Side-chain changes in a helical minibinder against a bacterial TIR domain

The target is the Toll/interleukin-1 receptor (TIR) domain-containing protein of a Verrucomicrobiota bacterium, taken here as the sequence: MKVYISHAWQDAALCSVLAKGLQGEGLQVWLPQYEIYPGDNWAEKVAQALNESAAMVLLLTPAALNSPNVQWELGFALGNIAYEHRVISVLVGSEEKVPLAGLPGVLRRLPFIRIAGAAEIEQAVQHICHSLAAAA

The starting design, a minibinder of 68 residues, is: FPVHDRLWDEAIRLVRAMRGDPSISPDAQLEIARRYLEAFGGTTPEDRRRARHTAELVVRLAIEEVAS

The site is a largely helical patch of the target, running from L60 to H85 and from G102 to L110. The binder's N-terminus and first helix lie against target L65, V70, Q71, L74 and P104 to V106, while its second helix touches W72 and G75. Its third helix runs past target F76, L78, G79, I81 and H85 and ends beside R109 and L110. All the structures and binding outcomes that follow come from computation, and none has been measured. Each variant is built on the current lead, the best design up to that point, and compared with it.

The first variant is R60L, in the binder's third helix, where the arginine forms a hydrogen bond with target H85. The mutation is predicted to diminish binding sharply, and the variant cannot be placed on the target with confidence. Leucine has neither the charge nor the hydrogen-bonding groups of arginine, so the position may need a polar side chain.

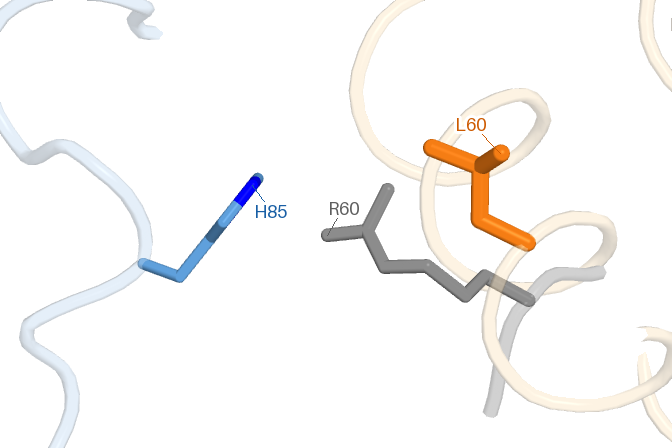
R60L beside target H85, with the variant laid onto the earlier design's pose; in the close-ups the old side chain is gray, the new one orange and the target's residues blue. In every panel, a dashed line is a polar contact in that particular model; the discussion ignores those that don't recur across predictions.

W8F changes a tryptophan in the first helix that rests against target G105, V106 and R109. Predicted binding is diminished, and no reliable arrangement of the complex emerges. A glycine leaves the target's surface open for a broad, flat ring, and the smaller ring of phenylalanine probably covers less of it.

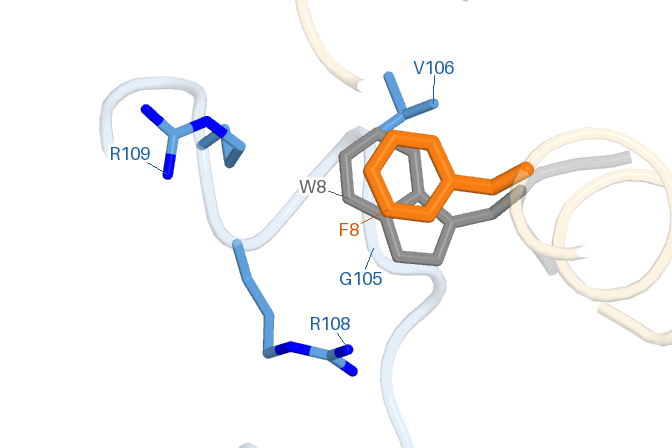
W8F with target G105, V106, R108 and R109.

L61Y+E64A alters neighbouring turns of the third helix. Binder L61 lies against target R109 and L110, and binder E64 forms a salt bridge with R109. Together the mutations are predicted to diminish binding, and the binder's position becomes uncertain. Alanine cannot keep the salt bridge, and tyrosine may bring a hydroxyl into nonpolar surroundings, but the variant does not separate these possible costs.

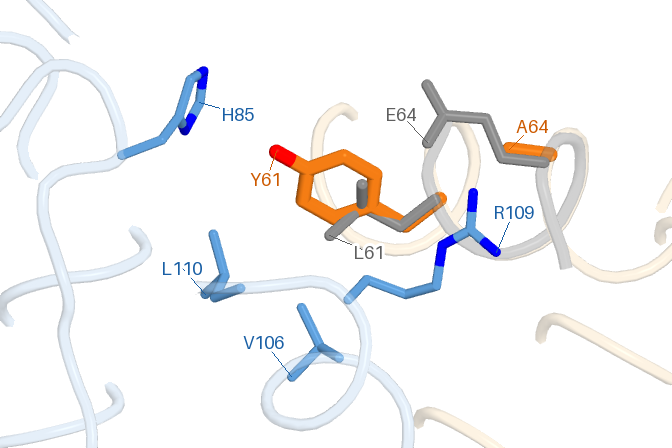
L61Y+E64A with target H85, V106, R109 and L110.

The adjacent binder residue, E65, both packs against target R109 and pairs with its charge. Replacing it, in E65N, is predicted to diminish binding and leaves no trustworthy model of the interface. Asparagine is polar but shorter and neutral, which suggests that polarity alone is a poor substitute for a carboxylate within reach of the arginine.

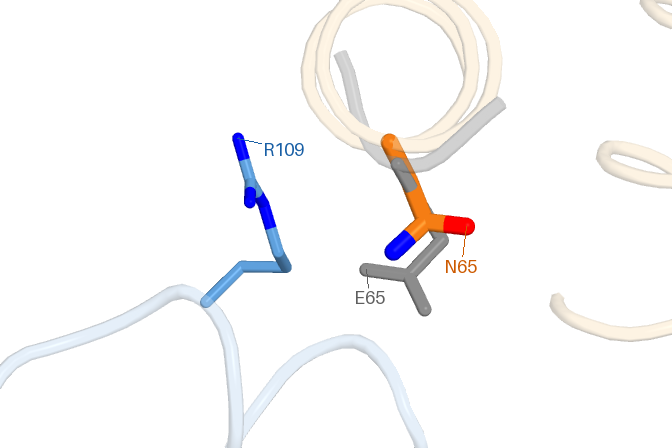
E65N beside target R109.

L61F returns to the leucine that contacts target R109 and L110, this time as a single mutation. Predicted binding is essentially unchanged. The phenylalanine keeps those contacts and also reaches target V106. Elsewhere, binder F1 now touches target L107 and binder L57 touches V106, while binder W8 loses contact with R109. The site evidently has room for a ring, though the gains and the loss may offset one another. The starting design remains the current lead.

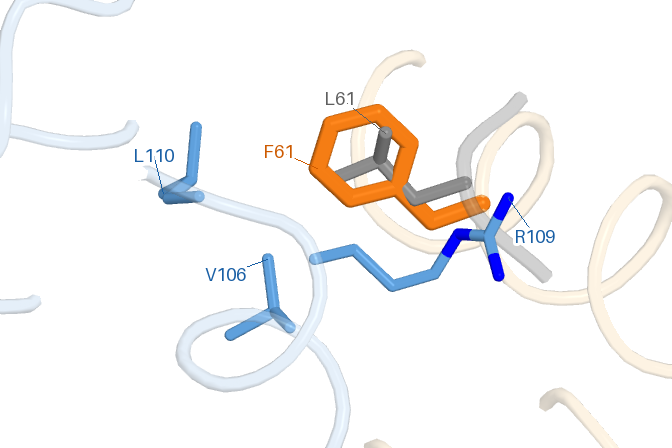
L61F with target V106, R109 and L110.

H53N replaces a third-helix histidine that packs against target G79, I81 and H85. This mutation is predicted to boost binding. The asparagine gives up the contacts with I81 and H85, stays against G79 and forms a hydrogen bond to its backbone. A glycine backbone is readily accessible to a small amide, and a well-placed hydrogen bond there seems to be worth more than the histidine's wider packing. H53N is carried forward in the current lead.

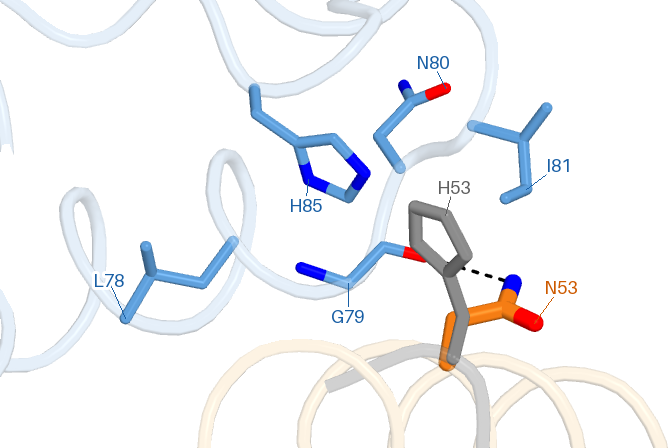
H53N with target L78, G79, N80, I81 and H85.

F1R+L57N changes two separate parts of the interface. Binder F1 sits among target L60, L65, V70, Q71, L74 and P104, and binder L57 lies against target H85. A large loss of binding is predicted, with no dependable placement of the binder. Putting a charge into the mostly hydrophobic pocket around residue 1 is a plausible cause, although the loss of nonpolar surface at residue 57 could matter as well.

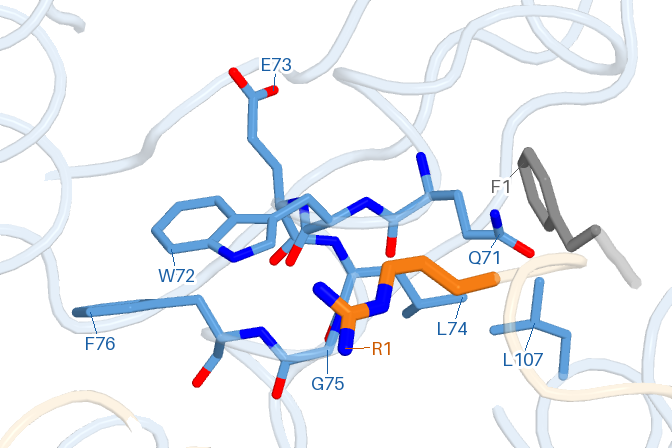
The F1R mutation, laid onto the earlier design's pose, with target residues Q71 to F76 and L107.

R60L is next made on the background that contains H53N, where the arginine still hydrogen-bonds to target H85. It is predicted to diminish binding here too. This time the complex can be modelled, and the leucine makes no consistent contact with the target. At the far end of the interface, binder F1 loses target L60, and binder V3 loses both its packing and its backbone hydrogen bond with target Q71. These distant changes suggest that the arginine influences how the whole binder sits.

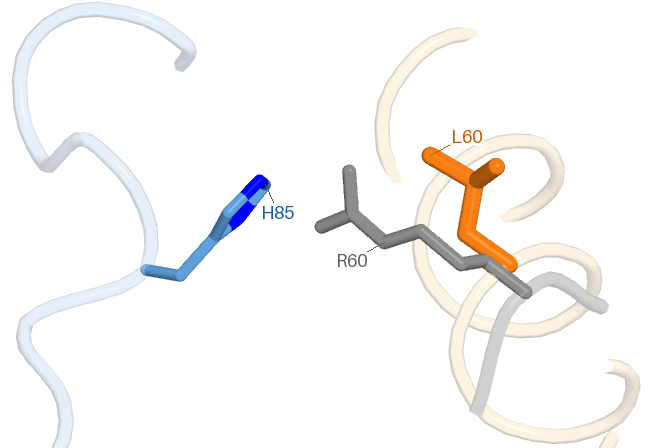
R60L beside target H85.

R50F substitutes a ring for the third-helix arginine that lies along target F76 and G79. The model predicts diminished binding and settles on no convincing pose. Although a neighbouring phenylalanine on the target might seem to invite an aromatic partner, a flexible chain with a charged tip may fit this spot better than a rigid ring.

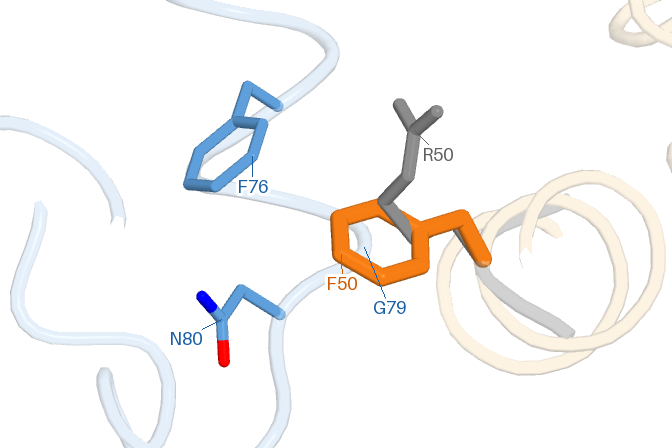
R50F with target F76, G79 and N80.

F1L changes the N-terminal phenylalanine, which occupies the pocket formed by target L60, L65, V70, Q71, L74 and P104. It is predicted to boost binding greatly. The leucine no longer reaches target L60 or L74, but it packs against L65, V70, Q71 and P104, and its backbone now hydrogen-bonds to that of target L65. Binder D5 also comes into contact with target P104. The smaller hydrophobic side chain probably lets the terminus settle where the backbones can pair. The current lead now carries F1L+H53N.

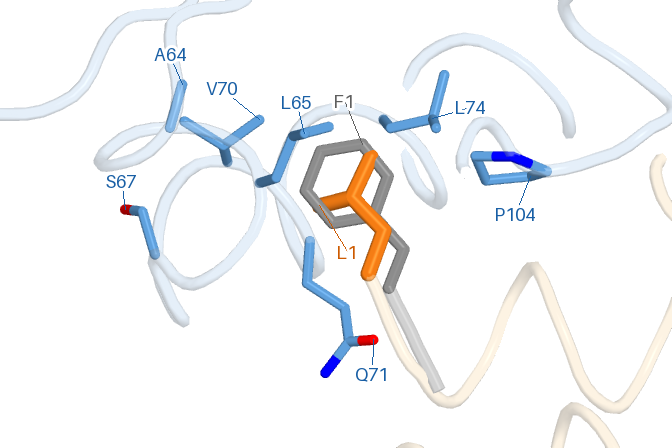
F1L with target A64, L65, S67, V70, Q71, L74 and P104.

D5V acts on that first-helix aspartate, whose only target contact is P104. Predicted binding is severely diminished, and the complex has no well-defined arrangement. The contact with proline does not explain so large an effect. Valine is branched close to the backbone and is a mediocre helix former, whereas aspartate is often favorable near the start of a helix, so the cost may lie in the binder's own structure.

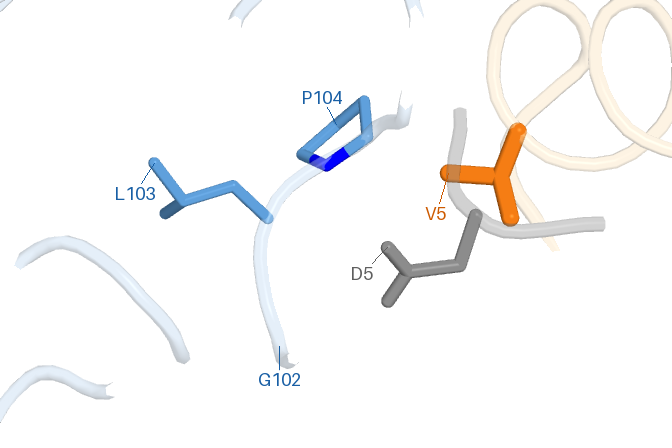
D5V with target G102, L103 and P104.

E64Y exchanges the binder glutamate that forms a salt bridge with target R109 for a tyrosine. The change is predicted to diminish binding greatly, and no credible pose is found. An aromatic ring can stack against arginine, but here that apparently cannot replace the charge pair. This reading also fits the earlier variant containing E64A.

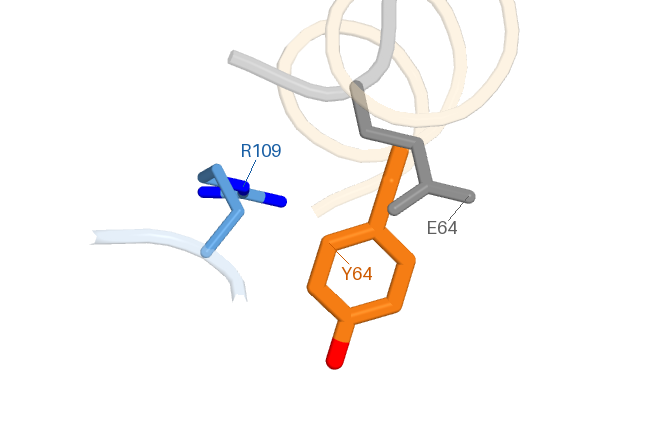
E64Y beside target R109, with the variant laid onto the earlier design's pose.

R60H+E64Y combines the same tyrosine with a histidine at residue 60, replacing the binder's hydrogen bond donor to target H85 and one of its salt-bridge partners for target R109. Again the prediction is a steep fall in binding, with the binder's placement unresolved. Since E64Y alone has a large predicted cost, little can be inferred about histidine except that it does not make up for that loss.

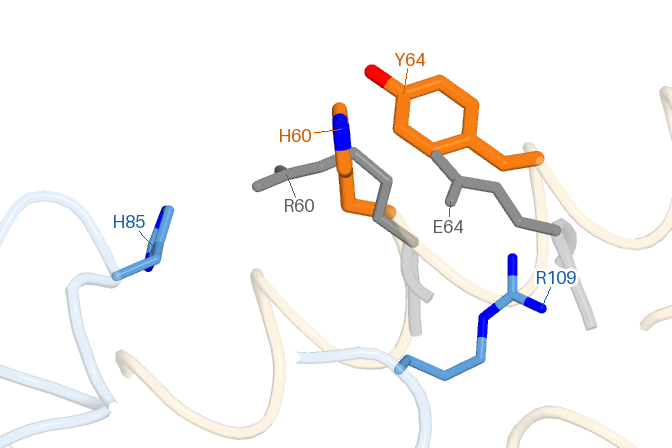
R60H+E64Y with target H85 and R109, the variant laid onto the earlier design's pose.

T54F+L61F puts two rings on the third helix. Binder T54 packs against target L78 and hydrogen-bonds to the backbone of G79, while binder L61, in the current lead, touches only target R109. The pair is predicted to boost binding. Binder F54 gives up the hydrogen bond and lies over target G75 and L78, and binder F61 contacts V106, R109 and L110. Binder H4 gains a hydrogen bond to the backbone of target G75 and binder L57 reaches L78, while binder W8 loses R109. Fuller coverage of this nonpolar surface is the likely benefit. L61F alone made little difference on the starting design, which points toward T54F, but the background has changed and T54F is not tested alone. Both mutations join the current lead.

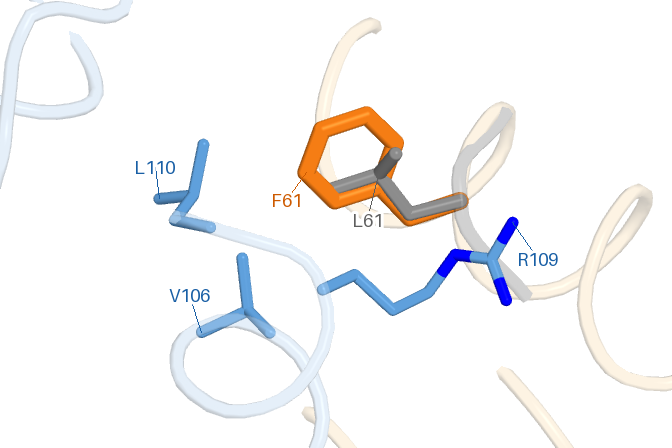
The L61F mutation with target V106, R109 and L110.

R60M replaces an arginine that by now only grazes target H85. Methionine is predicted to diminish binding markedly, and the model cannot position the variant reliably. So faint a contact does not account for the result. Methionine keeps much of arginine's length but, like leucine, lacks its charge, so the arginine may act by supporting the binder's helix or its charge balance.

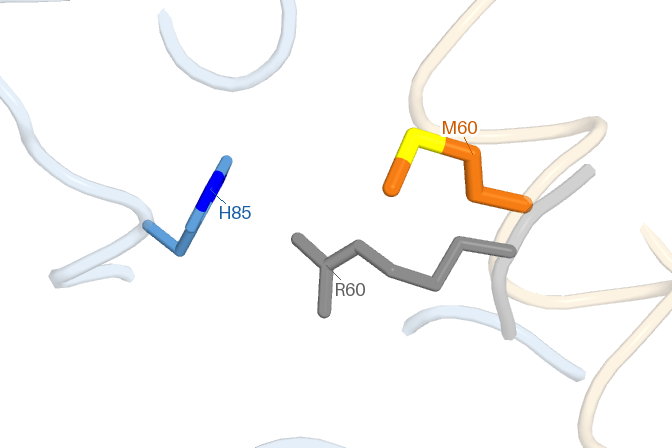
R60M beside target H85, with the variant laid onto the earlier design's pose.

H4S shortens a first-helix histidine that hydrogen-bonds to the backbones of target Q71 and G75 and packs against Q71, L74 and P104. Binding is predicted to be greatly diminished, and the interface can no longer be modelled with confidence. Serine can form hydrogen bonds, but it is probably too short to span these backbone groups or to fill the space left by the ring.

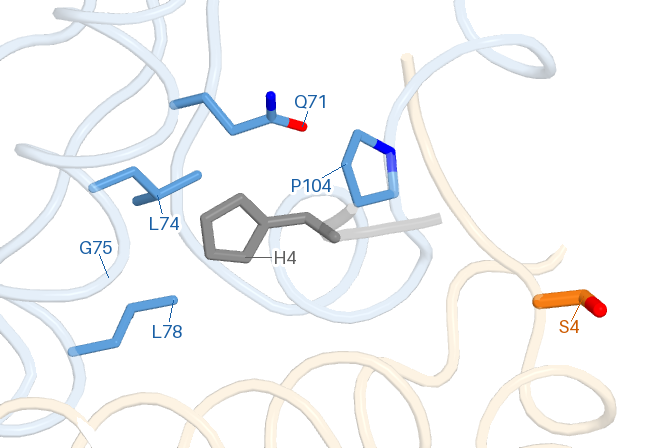
H4S with target Q71, L74, G75, L78 and P104, the variant laid onto the earlier design's pose.

The best design overall is F1L+H53N+T54F+L61F. It is predicted to bind far better than the starting design, and its interface is modelled with confidence. Its sequence is: LPVHDRLWDEAIRLVRAMRGDPSISPDAQLEIARRYLEAFGGTTPEDRRRARNFAELVVRFAIEEVAS

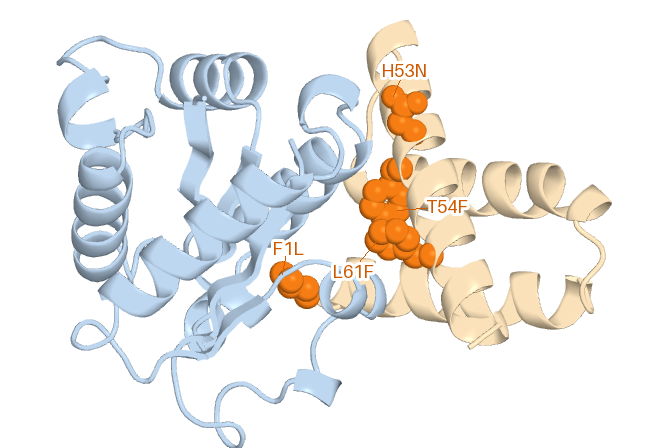
The final complex, with the target in pale blue, the binder in pale orange and the side chains that differ from the start as orange spheres.

Against this target, the predictions favor a binder that covers the nonpolar surface while forming hydrogen bonds to exposed backbone. At the binder's N-terminus they prefer leucine to phenylalanine in the pocket by target L65, V70 and P104, together with a histidine at position 4 that reaches the backbones of target Q71 and G75. They favor tryptophan at binder position 8 over target G105 and V106, a small amide at 53 beside target G79, and phenylalanines at 54 and 61, taken as a pair, over target G75, L78, V106 and L110. Target R109 is best met by glutamates at both binder positions 64 and 65.

The predictions disfavor shrinking binder H4 or W8, removing either of those glutamates, and, less certainly because they were changed together, making binder positions 1 and 57 polar. They also disfavor hydrophobic replacements for binder D5, R50 and R60, charged residues that appear to matter more than their modest contacts with the target would suggest.